Changing an antibody against a DUF2835 protein

The target is a DUF2835 domain-containing protein from Oceanospirillaceae: MMQRIIVDLNISSDEYLRYYQGDARTVLAYSTDGRKVRFPAGVLQRVVTRDGVRGRFAILFNQQGKFEGIERVG

The starting antibody has heavy (HC) and light (LC) variable domains, each numbered sequentially: VH: QVQLVQSGAEVKKPGASVKVSCKASGYTFTSHIMEWVRQAPRQGLEWMGEIALYSGQKRLNQKFKDRVTMTRDTSTSTVYMELSSLRSEDTAVYYCARLSIISLTRYWGQGTLVTVSS VL: DIVMTQTPLSLSVTPGQPASISCRSSQSLLDENGYQALYWYLHKPGQPPQLLIYEASNRASGVPDRFSGSGSGTDFTLKISRVEAEDVGVYYCMQDLSVPDTFGGGTKVEIK

Computed backbone of the complex, before any changes:
């Protein structure tokens, strides 16, 4: 059974570039239901644009807590 | 460059309220989390709460129950922390800190001394 | 609340010698995705706190490699391989796994 966690992200292109230039491994986000959620920073590559990572996203995890996917929502 | 400038020191009587401001510049205000941490004289650090600046979602330390309120004004890039029903034990330096959600680094304000005395 | 217990309360260290600080949490800090929600900070007099280590073992950007963090679950250690004069201050562990975020009581490091 897959967990689906909805997060709002507003990461500027400057901050996204620090991921490439630094040792950042993790993004820390708040879900829309108030949970603190950590996920691999590399998943942002799937949704990044020229303006960074902005909007509402679904983060998908399997039953073991492993990342399965990320989708823009809405 | 990131800057967080807090409002000046305050002296308050027990039972009053204090509202400390934290004005941010040098980064995209809404990309981050703003935290409040205090340190009473000769004491350790105490987390008071945080606000996710994009969504406005808050996580507050229930030690303060309903005495703490955190708000933000995105038009002025300013975060506020208000502590009510002040007691002498609330005498402390209050810090705001911006948490970068990618680098997990914090940039701290200079601190605001709040003194509660009769 | 998760209680964070640091030992020792203070260290007096000869310059160039190692230092080791222990932090124990009242419950596991491992989150459901495998991350350790444990941080180390240095608070120098007259300055705001400075992040040294995040997720138990990762050095923050700009932190010298003489600082290292280790441990998992409930037992964590910060090591300074060779203490320098600039390392003087109070070291805190902190957790952000559950609300409220909590700090350890601090370990004061001094040069003798």
């Amino acid at each position: 059974m897959m967990q689906r966690i909805i997060v709002d992200l507003n990461i500027s292109s400057d901050e996204y570039l620090r991921y490439y230039q630094g040792d950042a491994r993790t993004v820390l986000a708040y879900s829309t239901d108030g949970r603190k959620v950590r996920f691999p920073a590399g998943v942002l590559q799937r949704v990044v644009t020229r303006d960074g990572v902005r909007g509402r996203f679904a983060i998908l995890f399997n039953q073991q807590g492993k990342f399965e996917g990320i989708e823009r929502v809405g | 460059q990131v800057q967080l400038v807090q409002s000046g020191a305050e002296v308050k009587k027990p039972g009053a309220s204090v509202k400390v401001s934290c004005k941010a510049s040098g980064y995209t205000f809404t990309s981050h989390i703003m935290e409040w941490v205090r340190q009473a004289p000769r004491q350790g650090l105490e987390w008071m709460g945080e606000i996710a600046l994009y969504s406005g979602q808050k996580r507050l330390n229930q030690k303060f129950k309903d005495r703490v309120t955190m708000t933000r004004d995105t038009s002025t890039s300013t975060v506020y922390m208000e502590l009510s029903s002040l007691r002498s034990e609330d005498t402390a330096v209050y810090y705001c800190a911006r948490l970068s959600i990618i680098s997990l680094t914090r940039y701290w304000g200079q601190g605001t001394l709040v003194t509660v005395s009769s | 609340d998760i209680v964070m217990t640091q030992t020792p309360l203070s260290l007096s260290v000869t310059p160039g010698q190692p230092a080791s600080i222990s932090c124990r949490s009242s419950q596991s800090l491992l989150d459901e995705n495998g991350y350790q929600a444990l941080y180390w900070y240095l608070h120098k007099p007259g300055q705001p706190p400075q992040l040294l280590i995040y997720e138990a073992s990762n050095r923050a950007s700009g932190v010298p490699d003489r600082f290292s963090g280790s441990g998992s679950g409930t037992d964590f250690t910060l090591k300074i391989s060779r203490v320098e004069a600039e390392d003087v201050g109070v070291y805190y562990c902190m957790q952000d796994l559950s609300v409220p975020d909590t700090f350890g009581g601090g370990t004061k490091v001094e040069i003798k």

Every structure and binding outcome here is computed rather than measured.

Candidate 1. HC Tyr54 rests against target Asp8, Leu9 and Asn10; residues without a chain label are always the target's. LC Tyr39 hydrogen-bonds to Arg38, and LC Asp96 forms salt bridges with Lys36 and Arg38. Do HC Tyr54→Arg, LC Tyr39→Asn and LC Asp96→Gly improve binding?

Prediction: No, computed binding is worse, with no reliable pose. Removing an acid beside positive target residues may contribute.

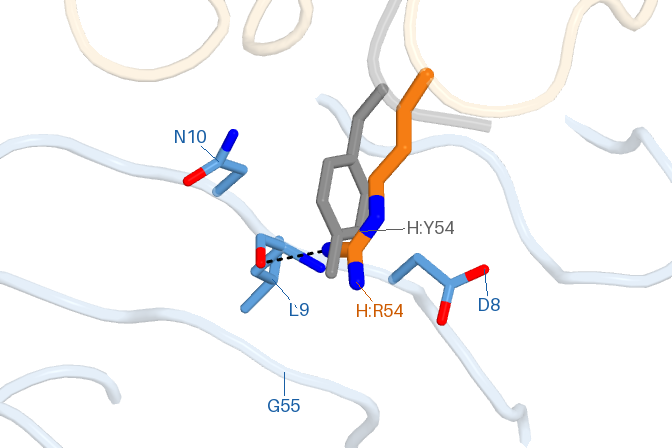
HC Tyr54→Arg near Asp8 and Asn10, with the old side chain gray, the new orange and the target blue. In every panel, a dashed line is a polar contact in that particular model; only those that persist from model to model count as bonds in the text.

Candidate 2. LC Asn33 touches Phe61 and bonds to Arg38's backbone, LC Asp101 pairs with Lys36, and HC Tyr54 covers Asp8 through Asn10. With HC Tyr54→Phe, LC Asn33→Gln and LC Asp101→Asn, does the antibody hold on differently?

Prediction: Not really; the modelled hold is similar. HC Phe54 still touches Asp8 and Asn10, and LC Gln33 keeps the backbone bond. LC Asn101 loses the salt bridge, perhaps offset by new bonds elsewhere.

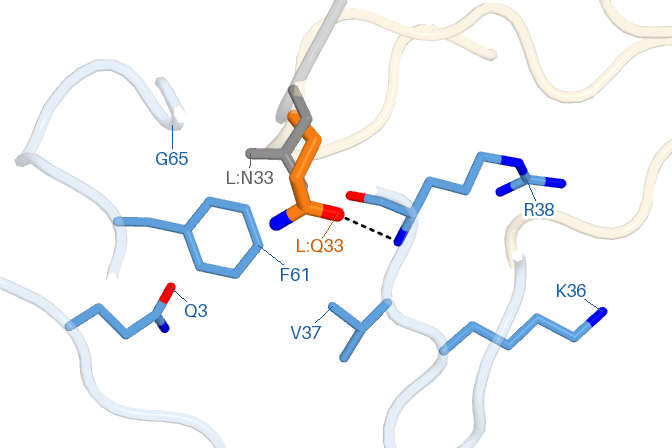
LC Asn33→Gln near Arg38 and Phe61.

Candidate 3. LC Tyr35 lies against Thr26 and Arg38. What follows from LC Tyr35→Ile plus, at the sites just described, HC Tyr54→Ile and LC Asn33→Glu?

Prediction: Probably no change in engagement. HC Ile54 keeps tyrosine's contacts, LC Glu33 touches Arg38, and LC Ile35 retains Thr26. Neither ring seems essential.

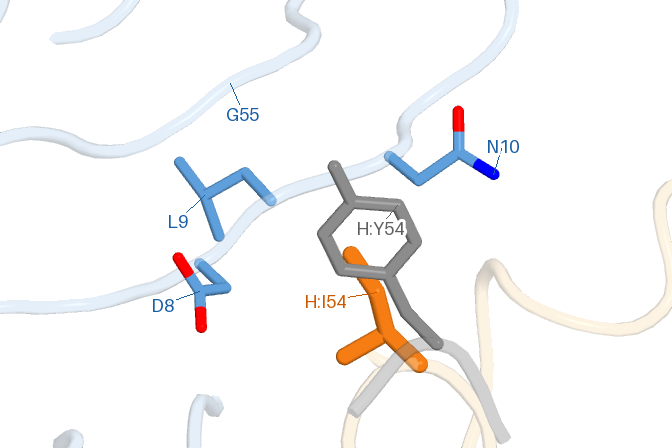
HC Tyr54→Ile near Asp8, Leu9 and Asn10.

Candidate 4. HC Arg59 bonds to Tyr30 beside Lys36. HC Ile101 touches Ile11 and Leu28, pairing backbones with the latter, while HC Ile102 touches Ile11 and Glu15. Are HC Arg59→Ser, HC Ile101→Asp and HC Ile102→Val harmful or helpful?

Prediction: Harmful, with no dependable modelled complex. Aspartate probably suits this hydrophobic patch poorly.

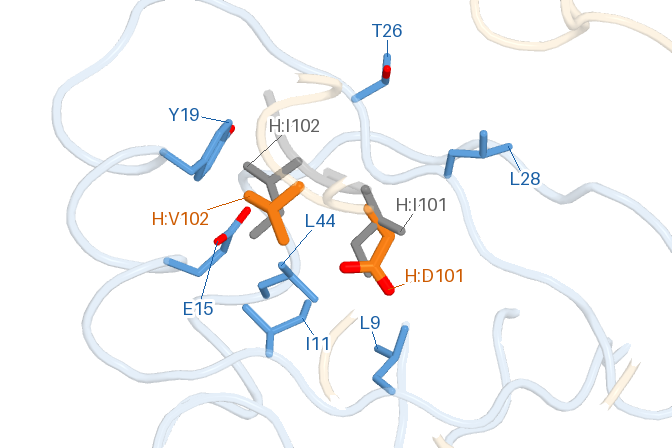
HC Ile101→Asp and HC Ile102→Val near Ile11 and Leu28.

Candidate 5. HC His32 bonds to Glu15, HC Ala52 grazes Tyr30, and HC Arg59 contacts Tyr30 and the similarly charged Lys36. Are HC His32→Phe, HC Ala52→Leu and HC Arg59→Tyr affinity-enhancing, affinity-reducing or neutral?

Prediction: Strongly enhancing in the model, making this the best design so far. HC Phe32 lies against Glu15, HC Leu52 against Tyr30, and HC Tyr59 against Tyr30 and Gly34. Fuller packing and less charge repulsion are plausible reasons, though no change is isolated.

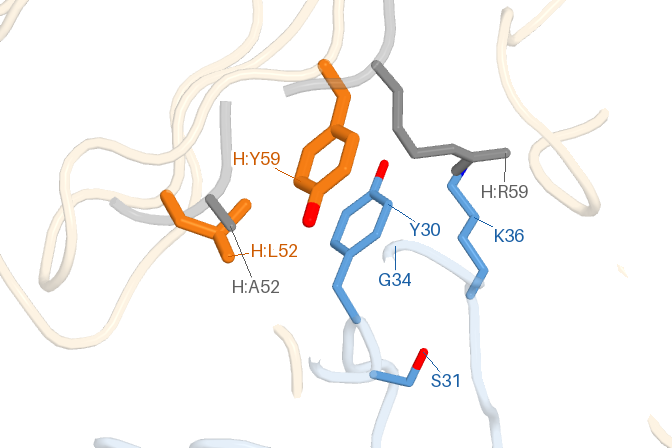
HC Arg59→Tyr and HC Ala52→Leu near Tyr30 and Lys36.

Candidate 6. HC Ser31 bonds to the Asn10 and Ser12 backbones, HC Leu52 meets Tyr30, and HC Ile102 now touches Glu15 and Ala24. Are HC Ser31→Asn, HC Leu52→Asp and HC Ile102→Leu favourable or unfavourable?

Prediction: Very unfavourable for computed binding. HC Asn31 bonds to Ser12 and HC Leu102 reaches Ile11, Glu15 and Val27, but HC Asp52 leaves Tyr30. Losing that nonpolar contact may hurt.

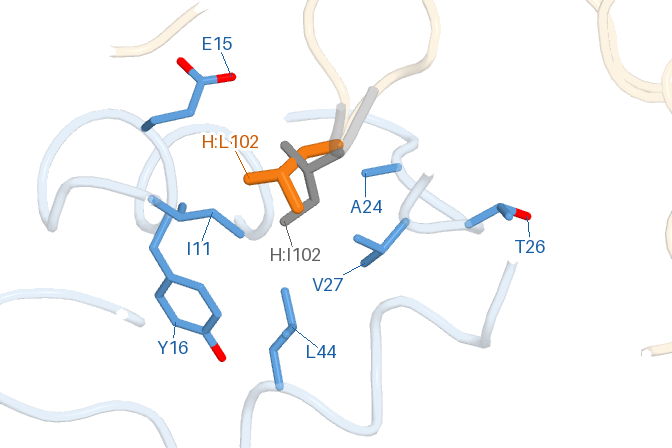
HC Ile102→Leu near Ile11, Glu15 and Val27.

Candidate 7. HC Ile102 touches Glu15 and Ala24, HC Ser103 skims both, and LC Asp101 pairs with Lys36. Do HC Ile102→Val, HC Ser103→Phe and LC Asp101→Arg improve binding?

Prediction: No, expected binding is far worse, and the pose is uncertain. Charge reversal beside Lys36 is one possible cause.

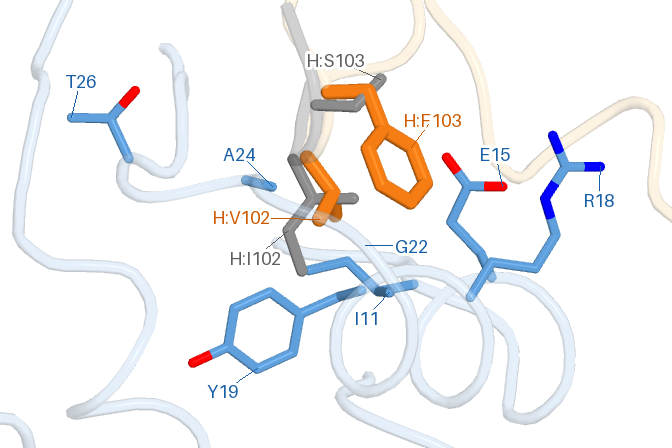
HC Ile102→Val and HC Ser103→Phe near Glu15 and Ala24.

Candidate 8. HC Ser31 bonds to target backbone, HC Ser100 bonds to Glu15, and HC Ser103 brushes Ala24. Do HC Ser31→Gly, HC Ser100→Trp and HC Ser103→Glu alter the hold?

Prediction: Yes, the modelled hold weakens greatly. HC Trp100 meets Arg18 and HC Glu103 meets Ala24, while HC Gly31 makes little contact. The new packing apparently cannot replace the serines' hydrogen bonds.

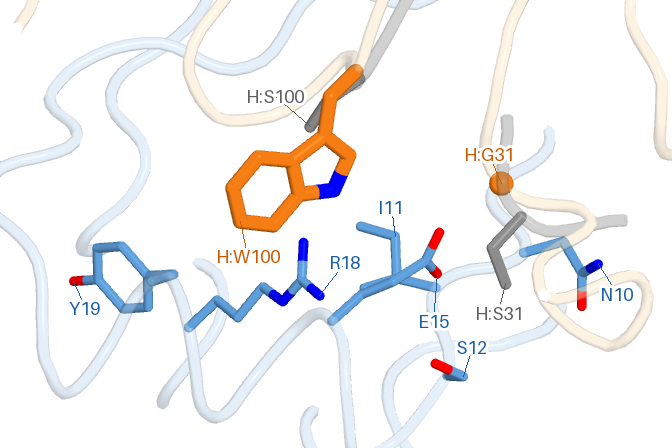
HC Ser31→Gly and HC Ser100→Trp near Asn10, Glu15 and Arg18.

Candidate 9. HC Thr30 bonds to Asn10, HC Ile102 touches Glu15 and Ala24, and LC Asp96 pairs with Arg38. What follows from HC Thr30→His, HC Ile102→Asn and LC Asp96→Trp?

Prediction: Much weaker computed engagement, without a trustworthy pose. Trading a salt bridge for a bulky ring may contribute.

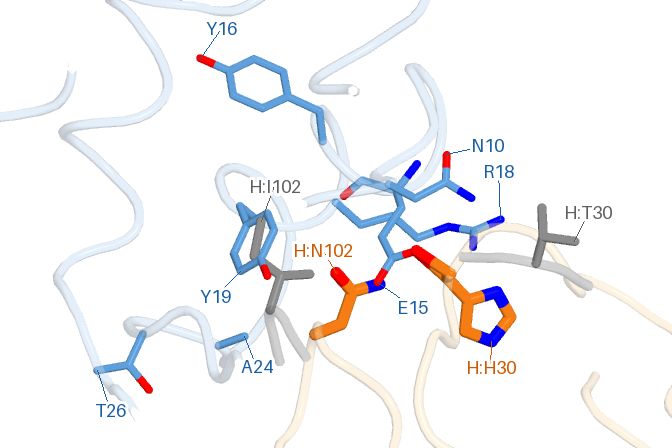
HC Thr30→His and HC Ile102→Asn near Asn10 and Glu15.

Candidate 10. HC Ser31 bonds to target backbone, HC Ile33 grazes Tyr30, and HC Tyr54 touches Asn10. Do HC Ser31→Arg, HC Ile33→Val and HC Tyr54→Leu harm or help?

Prediction: They harm the modelled complex greatly, leaving its geometry unresolved. Arginine may be too large for serine's place.

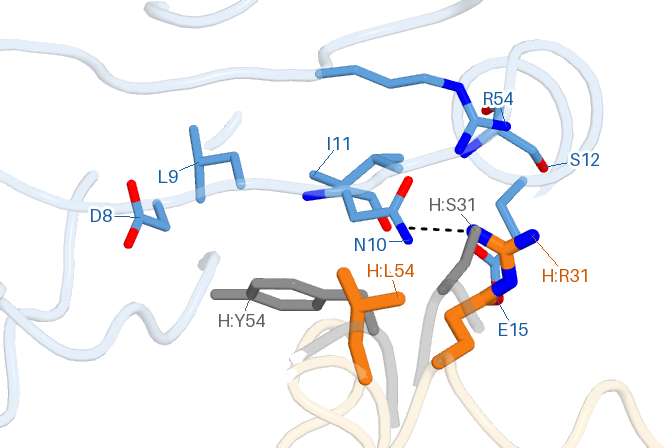
HC Ser31→Arg and HC Tyr54→Leu near Asn10 and Ser12.

Candidate 11. HC Leu104 rests on Leu28, which HC Leu99 only brushes, and LC Asp31 touches Arg38. How do HC Leu99→Met, HC Leu104→Tyr and LC Asp31→Gln affect affinity?

Prediction: Expected affinity falls sharply. LC Gln31 bonds to the Lys36 and Arg38 backbones, but HC Met99 and HC Tyr104 hardly reach the target. Lost Leu28 packing may matter, as may bonds lost at Asn10.

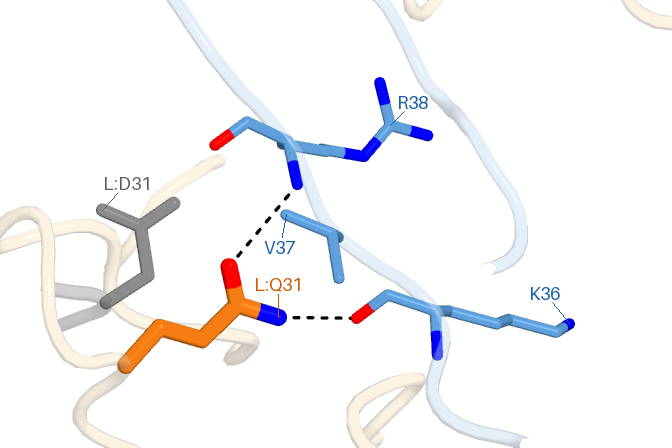
LC Asp31→Gln near Lys36 and Arg38.

Candidate 12. HC Thr28 touches Ser12, HC Tyr54 touches Asn10, and LC Gln36 has no lasting contact. Are HC Thr28→Gln, HC Tyr54→Phe and LC Gln36→Ser favourable or unfavourable?

Prediction: Favourable for computed binding, and this becomes the best design so far. HC Gln28 hydrogen-bonds to Asp14, HC Phe54 keeps Asn10, and LC Ser36 stays off the target. Glutamine's longer reach may help, as may a new bond from LC Glu32 to Arg38's backbone.

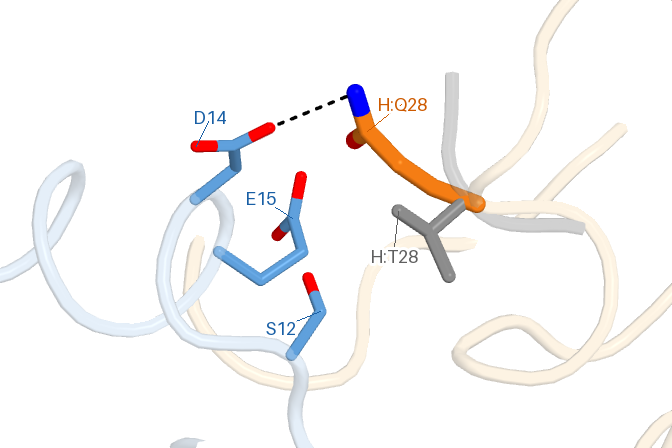
HC Thr28→Gln near Ser12 and Asp14.

Candidate 13. HC Ser100 bonds to Glu15, LC Tyr39 to Arg38, and LC Asp101 pairs with Lys36. Do HC Ser100→His, LC Tyr39→Gln and LC Asp101→Trp improve binding?

Prediction: No, modelled binding is far worse. LC Trp101 lies against Lys36, but those polar links all disappear, which likely explains the drop.

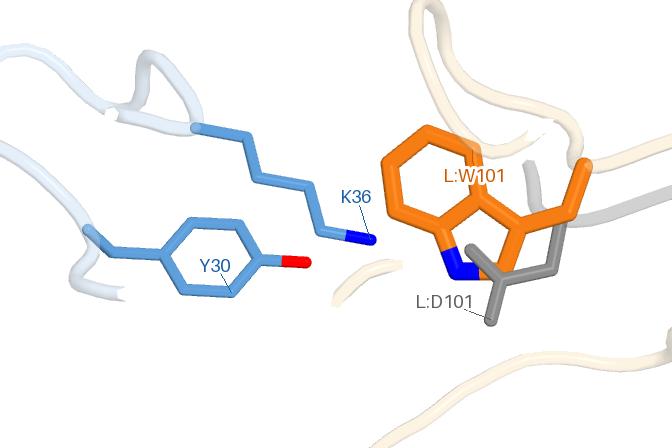
LC Asp101→Trp near Tyr30 and Lys36.

Candidate 14. HC Leu52 meets Tyr30, LC Asp96 pairs with Arg38, and LC Leu97 skims Lys36 and Arg38. Do HC Leu52→Phe, LC Asp96→Ser and LC Leu97→Val alter the hold?

Prediction: Yes, a much weaker hold is expected. HC Phe52 and LC Val97 keep similar contacts, while LC Ser96 hydrogen-bonds to Lys36 and Arg38. Neutral bonds may substitute poorly for the salt bridge.

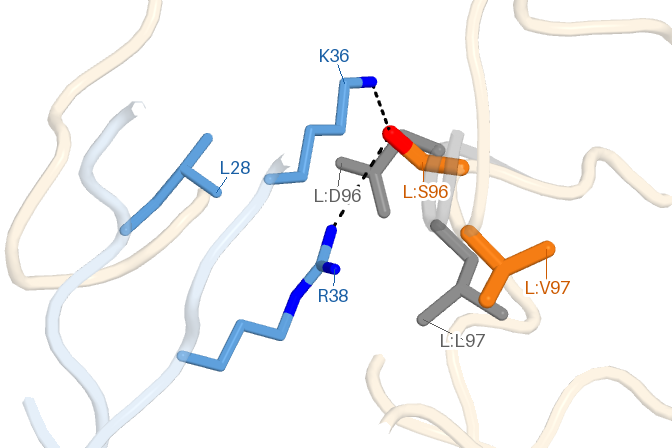
LC Asp96→Ser and LC Leu97→Val near Lys36 and Arg38.

Candidate 15. HC Tyr59 touches Tyr30 and Gly34, HC Leu104 now meets Thr26, and LC Asn33 meets Phe39 and Pro40. What follows from HC Tyr59→Arg, HC Leu104→Phe and LC Asn33→Gln?

Prediction: Much weaker modelled engagement. The pose moves, HC Phe104 touches Thr26 and Leu28, and LC Gln33 turns to Arg38 and Phe61. HC Arg59 sits near Lys36, possibly restoring repulsion.

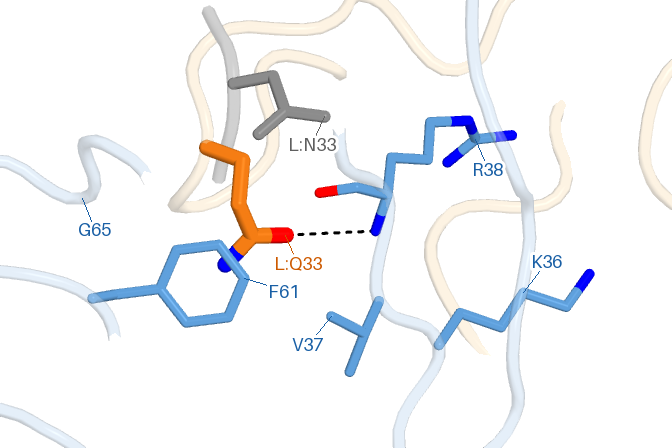
LC Asn33→Gln near Arg38 and Phe61, with the old antibody overlaid on the new pose.

Candidate 16. HC Gln28 bonds to Asp14, HC Tyr59 touches Tyr30 and Gly34, and HC Ile101 touches Ile11 and Leu28. Are HC Gln28→Thr, HC Tyr59→Arg and HC Ile101→Val harmful or helpful?

Prediction: Harmful to the computed complex. HC Val101 preserves isoleucine's contacts, so HC Thr28 trading Asp14 for Ser12 and HC Arg59 losing Gly34 are likelier causes.

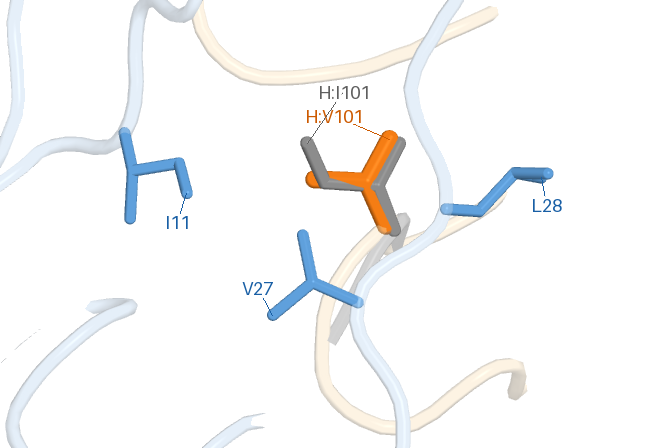
HC Ile101→Val near Ile11 and Leu28.

Candidate 17. HC Phe32 touches Glu15, HC Leu52 meets Tyr30, and LC Asn33 meets Phe39 and Pro40. Do HC Phe32→His, HC Leu52→Asn and LC Asn33→Gln enhance, reduce or preserve affinity?

Prediction: They greatly reduce expected affinity. HC His32 retains Glu15 and LC Gln33 meets Phe61, but HC Asn52 loses Tyr30. As with aspartate, a polar replacement seems ill suited to that ring.

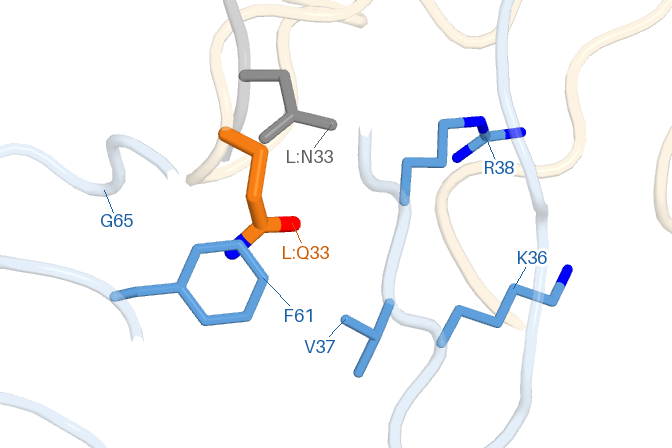
LC Asn33→Gln near Phe61, with the old antibody overlaid on the new pose.

Candidate 18. HC Tyr59 touches Tyr30 and Gly34, LC Asn33 meets Phe39 and Pro40, and LC Leu97 skims Lys36 and Arg38. Are HC Tyr59→Arg, LC Asn33→Gln and LC Leu97→Val favourable or unfavourable?

Prediction: Very unfavourable for modelled binding. In a shifted pose, LC Gln33 contacts Val37, Arg38 and Phe61, and LC Val97 disengages. HC Arg59 again approaches Lys36, suggesting repulsion contributes.

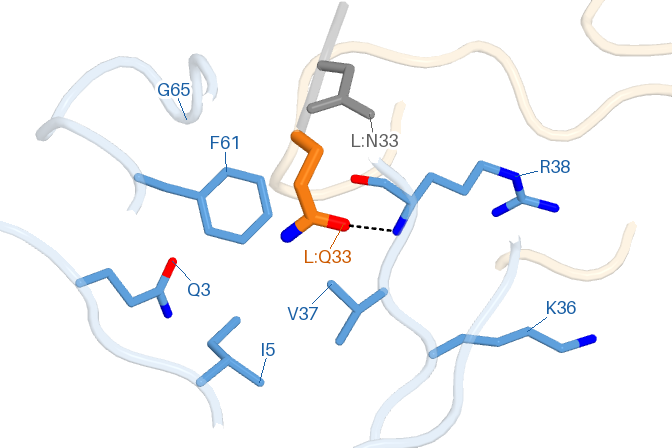
LC Asn33→Gln near Val37 and Arg38, with the old antibody overlaid on the new pose.

The best design overall is candidate 12, which includes candidate 5's changes and is predicted to bind far better than the start: VH: QVQLVQSGAEVKKPGASVKVSCKASGYQFTSFIMEWVRQAPRQGLEWMGEILLFSGQKYLNQKFKDRVTMTRDTSTSTVYMELSSLRSEDTAVYYCARLSIISLTRYWGQGTLVTVSS VL: DIVMTQTPLSLSVTPGQPASISCRSSQSLLDENGYSALYWYLHKPGQPPQLLIYEASNRASGVPDRFSGSGSGTDFTLKISRVEAEDVGVYYCMQDLSVPDTFGGGTKVEIK

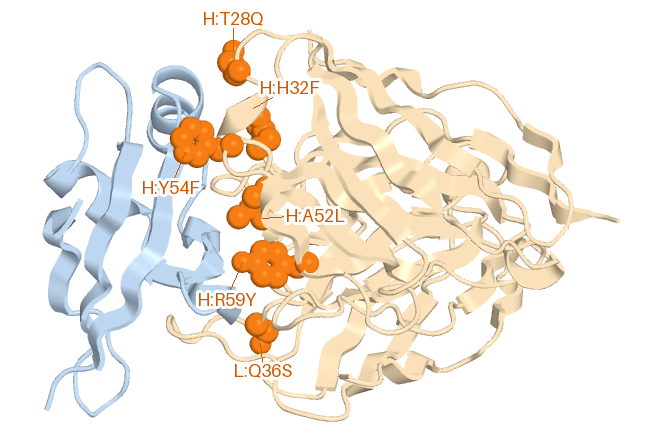
The final complex, with the target pale blue, the antibody pale orange and changed side chains as orange spheres.

The predictions favour nonpolar or aromatic packing around Tyr30, from HC Leu52 and HC Tyr59, and aliphatic side chains at HC 101, 102 and 104 against Ile11, Thr26 and Leu28. They favour small hydrogen-bonding residues at HC 31 and 100 for the Asn10 to Glu15 stretch, with HC Gln28 reaching Asp14. Lys36 and Arg38 suit acids at LC 96 and 101, supported by LC Tyr39, although asparagine at LC 101 appears tolerable. HC 54 accepts tyrosine, phenylalanine or isoleucine.

They disfavour arginine at HC 59, polar residues at HC 52, bulk in place of the bonding serines, and loss of LC Asp96. Because changes come in groups, each preference remains an inference.